Substitutions in a minibinder against a Nitrospirota CinA C-terminal domain-containing protein

Target, the CinA C-terminal domain-containing protein from Nitrospirota: METAELELIRKIHGIFKSKNLRLSLAESCTAGFISSLIVHLPGASDFFDSSVVCYSLISKEKLLGVGKSILKRYGTISEETAKAMAEGVRLRTKTDFALSITGNLGPEPIEDKKTGLVFIAVSFEGGIESKGMIFEGSRDEIKLSASAAALEFLYGVVSVWG

Starting binder, 80 residues: SKEERLKALRKKSEKDLGEALAELYALIEAYFDYKDENAGDESDEVKARLAEMMAKIEAAEKKVKDLEEEFRRRFLEIKQ

Co-folded model of the target and the binder:
């Protein structure tokens, strides 16, 4: 694991512990990779509650309560679905923050969406933040870049929360 | 206090956004229910109804986005 990734993970551990906050994840395209990064450092049990890997369309509904209408209207790769995933896991786990990620790691388009299109969302009491991004590269490169961006986004949201 | 104002704003945001999202989801559900019930019907009447329902969905989507932006701004104002 590279030094920049370790620093980001340390920052995540630090901010959640110092603010006495708990975290859950909803991962689709990254399939548990972000969760693995978080637990790479010891002490994650102090703040990290759980992660749900909702890889299929049906699992998003069954595991996280993402509505059928949302999936029909926006597809699995959308800002709206990322938001619903994050809120779904946060409410089910009763955590303070939840981070979600859904996207197309390629190589082929999915739902007529570009390869590398990724949406992330962070759900918390009274709000939700989300971001759409397009990453370049192989499946592995897109997964790594998107995972780092998701953790950076999470850190930024929690840093200004109050 | 700042903390009390933020807490009140979070509660209001959750209520207002929740109501707007519920309205949006109900409109989307109605749209697809109507579309499924009329599958294969290419009449101008069905097409016009679908367009009307989609316009309501789009208005509700805008309302959700506008509320998200307004609450984000208000959170930042209190924190400054």
């Amino acid at each position: 694991m590279e030094t920049a990734e370790l620093e980001l993970i340390r920052k995540i551990h630090g901010i959640f512990k110092s603010k006495n906050l708990r975290l859950s994840l909803a991962e689709s395209c990254t399939a548990g990779f972000i969760s693995s990064l978080i637990v790479h450092l010891p002490g994650a049990s102090d703040f990290f509650d759980s992660s749900v890997v909702c890889y299929s369309l049906i699992s998003k509904e069954k595991l996280l309560g993402v509505g059928k209408s949302i999936l029909k209207r926006y597809g699995t790769i959308s800002e709206e679905t990322a938001k619903a995933m994050a809120e779904g896991v946060r409410l089910r786990t009763k955590t303070d923050f939840a981070l979600s990620i859904t996207g197309n790691l390629g190589p082929e388009p999915i739902e007529d969406k570009k390869t590398g299109l990724v949406f992330i969302a962070v759900s918390f009491e009274g709000g939700i933040e989300s971001k759409g991004m397009i990453f370049e590269g192989s499946r592995d490169e897109i997964k790594l870049s998107a995972s780092a961006a998701a953790l950076e986004f999470l850190y930024g949201v929690v840093s200004v929360w109050g | 206090s700042k903390e009390e104002r933020l807490k009140a704003l979070r509660k209001k945001s959750e209520k207002d956004l929740g109501e707007a999202l519920a309205e949006l989801y109900a409109l989307i559900e109605a749209y697809f229910d109507y579309k499924d019930e009329n599958a294969g019907d290419e009449s101008d009447e069905v097409k016009a109804r679908l367009a009307e329902m989609m316009a309501k969905i789009e208005a509700a989507e805008k309302k959700v986005k506008d509320l998200e932006e307004e609450f984000r701004r208000r959170f930042l104002e209190i924190k400054q």

The site has a helical part, which includes target S69, I70, K72, R73, Y74 and K83, and a strand and loop part running from target F124 to E129, with the target's C-terminal helix and its W161 nearby. The binder lays two helices across this surface. At the start, binder Y25, I28, F32, D36, M54 and E61 gather around the target stretch from S69 to Y74, while binder R10, S13 and R72 reach the strand and loop.

All structures and effects described here come from computation, and none from experiment. Each design is made from the best one so far, called the parent, and is compared with it. Substitutions always refer to the binder.

The first design carries R10I, in helix 1, and its interaction with the target is predicted to suffer. Binder R10 lies against target E125, G126 and W161, whereas isoleucine finds no lasting partner. Binder F75 picks up contact with target W161, but the hydrogen bonds from binder S13 and K79 to the target backbone disappear. A short, branched side chain probably lacks the reach this position needs. The parent keeps R10.

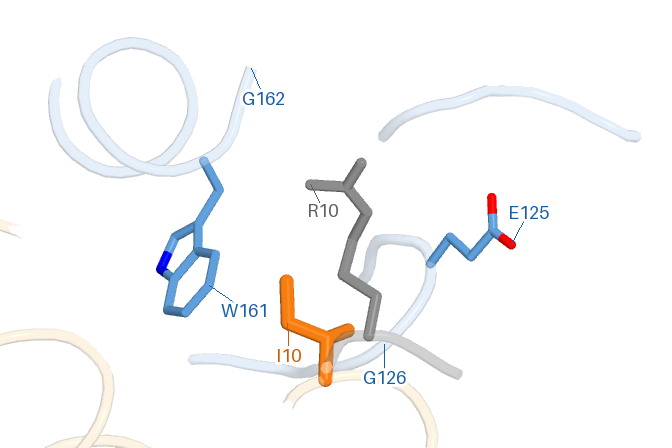
R10I beside target E125, G126, W161 and G162, with the old side chain in gray, the new one in orange and the target's residues in blue. Here and below, any dashes link polar atoms that lie close in one sampled model; only those that persist from model to model count as bonds in the text.

F32W, also in helix 1, appears highly detrimental to predicted binding. In the parent, the ring of binder F32 rests against target K72 and R73, whose long side chains offer a partly nonpolar surface. The variant cannot be placed reliably on the target, so there are no new contacts to examine. The larger indole may simply not fit, and the substitution is dropped.

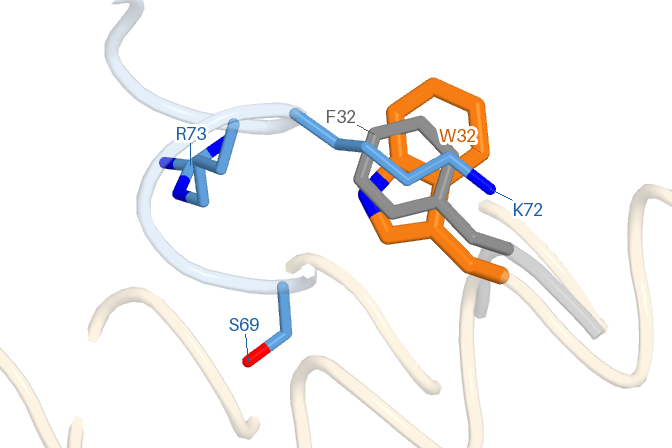
F32W with target S69, K72 and R73.

The next design combines I57W and R72N in helix 2. What the pair does, basically, is reduce predicted binding by a wide margin. Binder I57 only grazes target R73, while binder R72 lies along target E129 and forms a salt bridge with it. Tryptophan adds considerable bulk, and asparagine gives up both length and charge. The variant has no dependable binding mode, and either change could be responsible. Neither is kept.

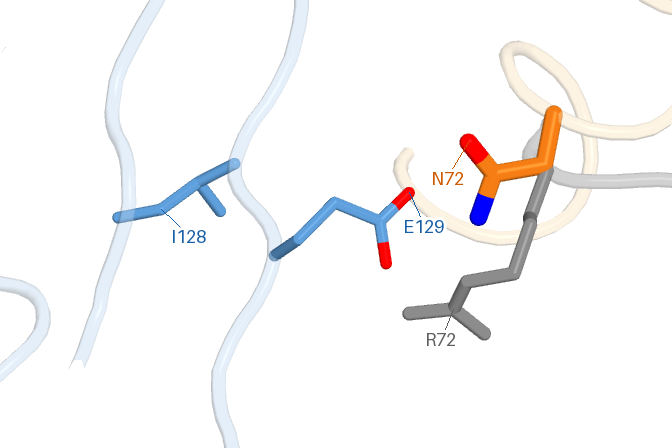
R72N with target I128 and E129.

Judged against the parent, I28R confers greatly diminished binding in the model. Binder I28, in helix 1, nestles against target S69, R73 and Y74, and with arginine there the complex no longer settles into a credible arrangement. A likely reason is that a nonpolar contact has been exchanged for a positive charge right beside target R73. The parent is unchanged.

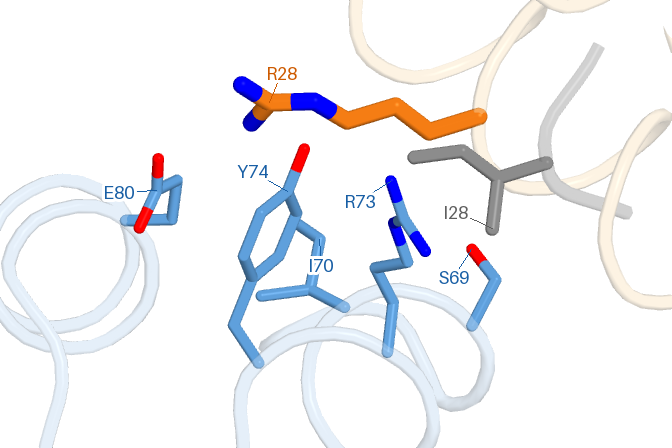
I28R with target S69, I70, R73, Y74 and E80.

The predicted effect of D36E on binding is positive. Binder D36, in helix 1, forms a salt bridge with target K72, yet the longer glutamate holds no persistent contact with the target. The contacts therefore do not explain the gain. Glutamate generally suits a helix better than aspartate does, which may contribute. This design becomes the parent.

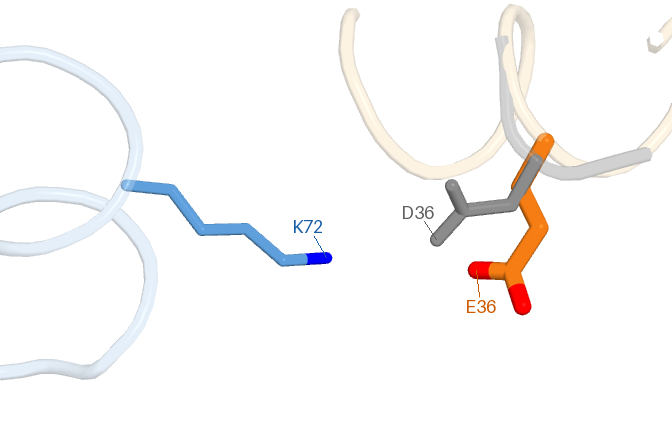
D36E with target K72.

For the variant with Y25N and E36F, both in helix 1, we'd expect binding to be much weaker than the parent's. Binder Y25 leans on target I70. Asparagine still touches I70 and adds a hydrogen bond to target S69, but it offers far less nonpolar surface. At binder position 36, phenylalanine engages the target no more than glutamate does. The cost could come from losing the tyrosine ring, from leaving a hydrophobic ring without a partner, or from both. The parent retains Y25 and E36.

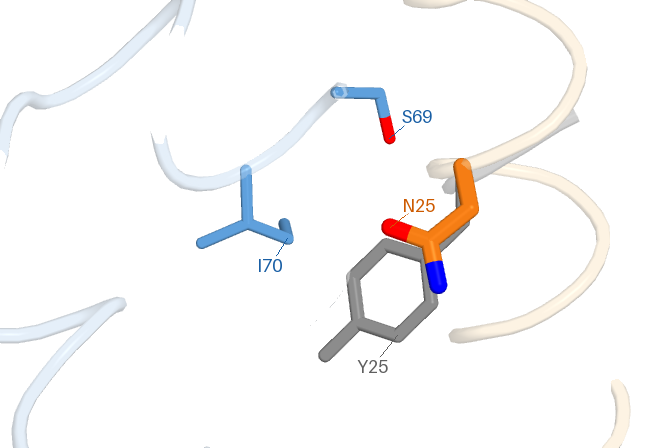
Y25N with target S69 and I70.

With E61R, in helix 2, the modelled interaction with the target suffers severely. Binder E61 forms a salt bridge with target R73, and it both hydrogen bonds to and rests against target Y74. The arginine variant yields no trustworthy complex. Reversing the charge presumably turns attraction to target R73 into repulsion and disturbs the hydrogen bond as well. E61 stays.

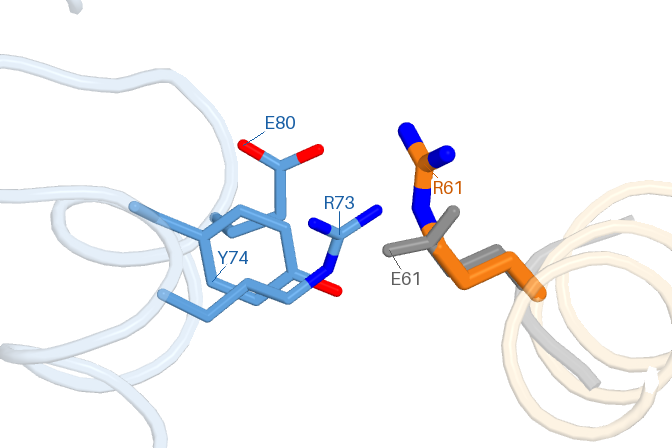
E61R, with the variant laid onto the parent's pose, beside target R73, Y74 and E80.

E68D, further along helix 2, appears strongly detrimental to binding in the prediction. Binder E68 makes a salt bridge with target K83 and lies against target I128, and aspartate maintains neither contact. The charge is the same, so the likely problem is reach: with one methylene fewer, the carboxylate falls short of the lysine. The design is set aside.

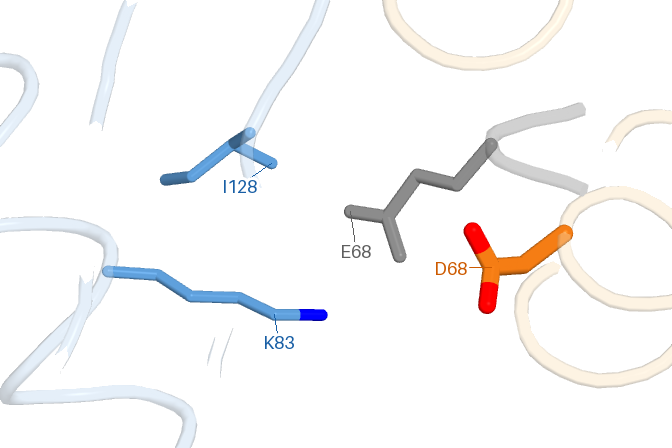
E68D with target K83 and I128.

Another design pairs I28L in helix 1 with R72H in helix 2. What these two do, in essence, is boost predicted binding. Where binder I28 touches target S69, R73 and Y74, leucine sits mainly against R73. Binder H72 replaces the salt bridge to target E129 with a hydrogen bond to the same residue. Alongside these changes, binder F71 comes to lie on target F124, G126 and G127, so the gain may come from a closer fit of helix 2 against the strand and loop. This comparison alone cannot divide the credit, and both substitutions pass into the new parent.

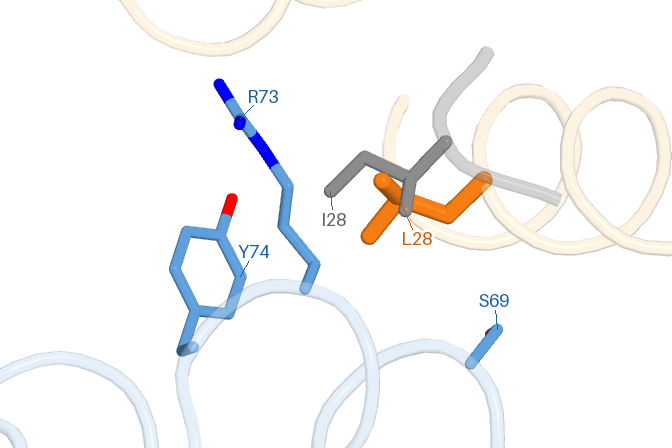
I28L with target S69, R73 and Y74.

Set against that parent, L6K with L28E, both in helix 1, confers sharply diminished binding in the model. Binder L6 contacts the target's terminal G162, which lysine only brushes. Glutamate at binder position 28 leaves target R73 for S69, and binder E61 no longer rests against target Y74, although binder F75 gains contact with target W161. The two substitutions are not tested separately. Still, the result agrees with I28R in suggesting that position 28 prefers a nonpolar side chain to either charge. Both leucines remain.

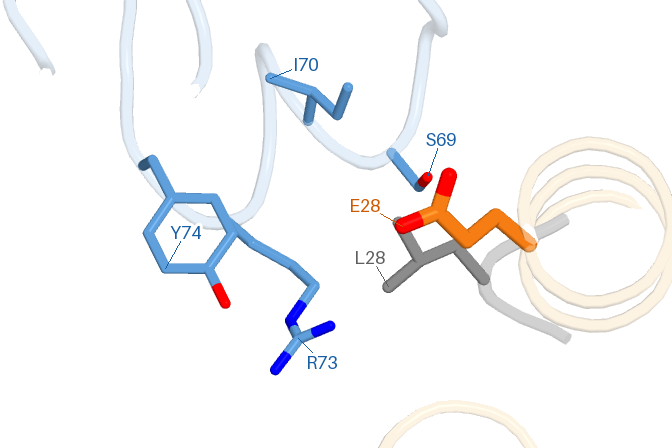
L28E with target S69, I70, R73 and Y74.

H72R restores the original residue in helix 2, and its computed effect on binding is negative. Arginine trades the histidine's hydrogen bond for the earlier salt bridge and side-chain contact with target E129. Elsewhere, however, binder R10 loses a salt bridge to target E125, binder E68 lifts off target I128, and binder F71 leaves target F124. Because L28 is present in both designs, this isolates a benefit of histidine, perhaps because its compact ring lets the neighboring residues seat better. H72 is retained.

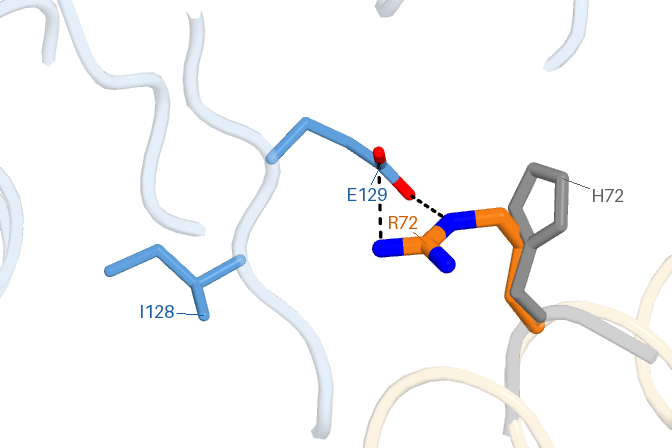
H72R with target I128 and E129.

For the variant with R10V in helix 1 and I57A in helix 2, we'd expect binding to fall far below the parent's. By now, binder R10 touches target E125 and W161, forms a salt bridge with E125 and hydrogen bonds to the backbone of target G162. Binder I57 still only skims target R73. With both shortened, no convincing complex emerges. Losing the arginine plausibly hurts, as it does in R10I, but the alanine may also weaken packing within the binder. The parent stands.

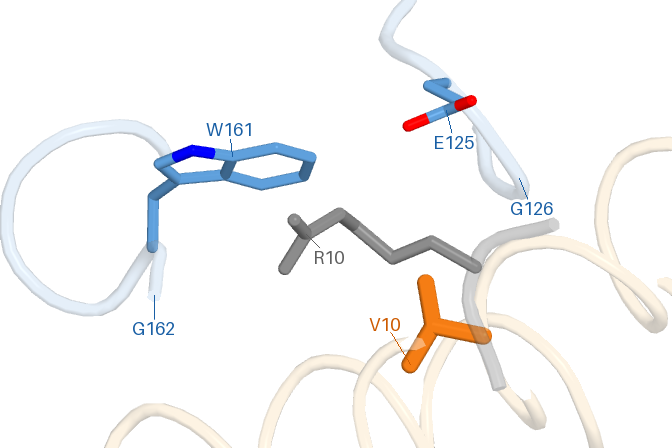
R10V, with the variant laid onto the parent's pose, beside target E125, G126, W161 and G162.

With L17R, in helix 1, the interaction with the target is predicted to benefit. Binder L17 hardly reaches target G126, whereas arginine extends to form a salt bridge with target E87 and lies along target I128. The surroundings adjust as well. Binder R10 gives up its salt bridge to target E125 and exchanges packing against target W161 for a hydrogen bond to that residue's backbone, while binder F71 gains contact with W161. Binder E14 ends up near the like charge of target E87, a cost that the new arginine's charge and reach seem to outweigh. This design becomes the parent.

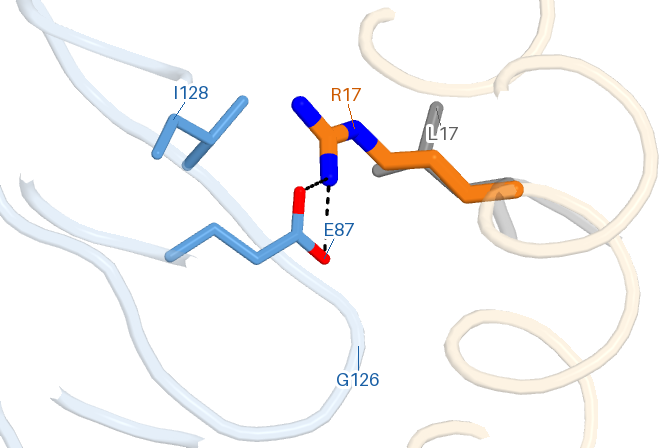
L17R with target E87, G126 and I128.

K11R, in helix 1, appears inconsequential for predicted binding. Lysine and arginine alike make only glancing contact with target E125, so exchanging one long, positive side chain for another probably alters little at this edge of the interface. The parent keeps K11.

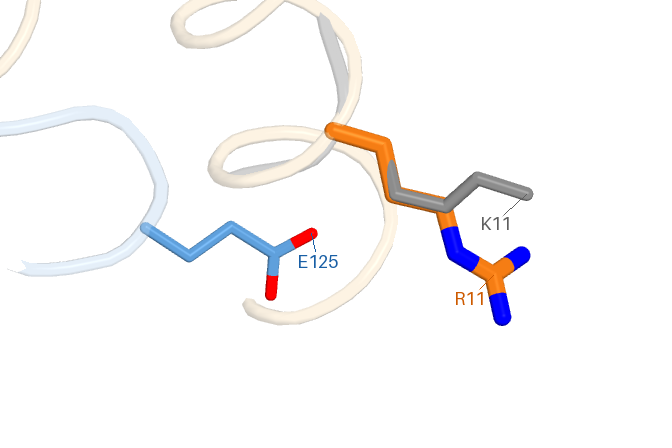
K11R with target E125.

A further design joins R17Q in helix 1 with M54L in helix 2, and what they do together is reduce expected binding. Glutamine hydrogen bonds to the backbone of target G126 but lacks the arginine's salt bridge to target E87 and its contact with I128. Binder M54 rests against target R73, which leucine scarcely reaches. Binder F71 and H72 also lose touch with target W161, and binder R10 goes from hydrogen bonding with that residue to lying against it. Either substitution could account for the decline, and neither is carried forward.

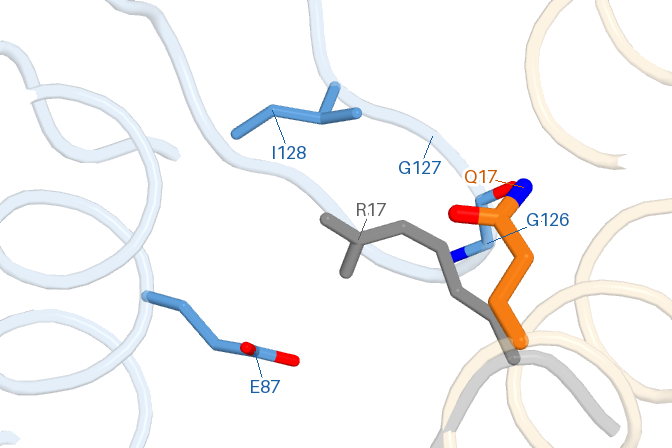
R17Q with target E87, G126, G127 and I128.

The best design overall is the one reached with L17R, which also carries I28L, D36E and R72H. Its interface is modelled with confidence, and it is predicted to bind far better than the starting binder.

Final binder: SKEERLKALRKKSEKDRGEALAELYALLEAYFDYKEENAGDESDEVKARLAEMMAKIEAAEKKVKDLEEEFHRRFLEIKQ

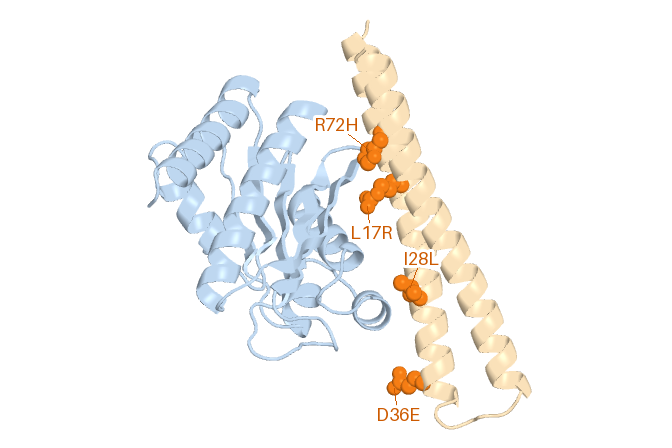
The whole final complex, with the target in pale blue, the binder in pale orange and the side chains that differ from the start as orange spheres.

On the helical part of the site, the predictions favor nonpolar side chains around target R73, with an acid to meet its charge. Binder L28, F32 and M54 supply that packing, binder Y25 covers target I70, and binder E61 engages both R73 and Y74 of the target. Binder position 68 needs an acid with glutamate's length to reach target K83. Glutamate is also preferred to aspartate at binder position 36, although it has no lasting partner.

Toward the strand and loop, the predictions favor long, basic side chains at binder positions 10 and 17, beside target E125 and E87, and histidine over arginine at position 72, beside target E129. In the final model, binder S13 and E14 hydrogen bond to the backbone of target G126, and E14 also pairs with target R90. Binder F71, H72, F75 and L76 surround target W161, though of these only position 72 is varied. The binder changes to avoid, according to the predictions, are a short, branched residue at position 10, a charge at 28, a larger ring at 32, a positive charge at 61 and a shorter acid at 68. A salt bridge is not enough to justify a residue here, since positions 36 and 72 both fare better in the models with side chains that give one up.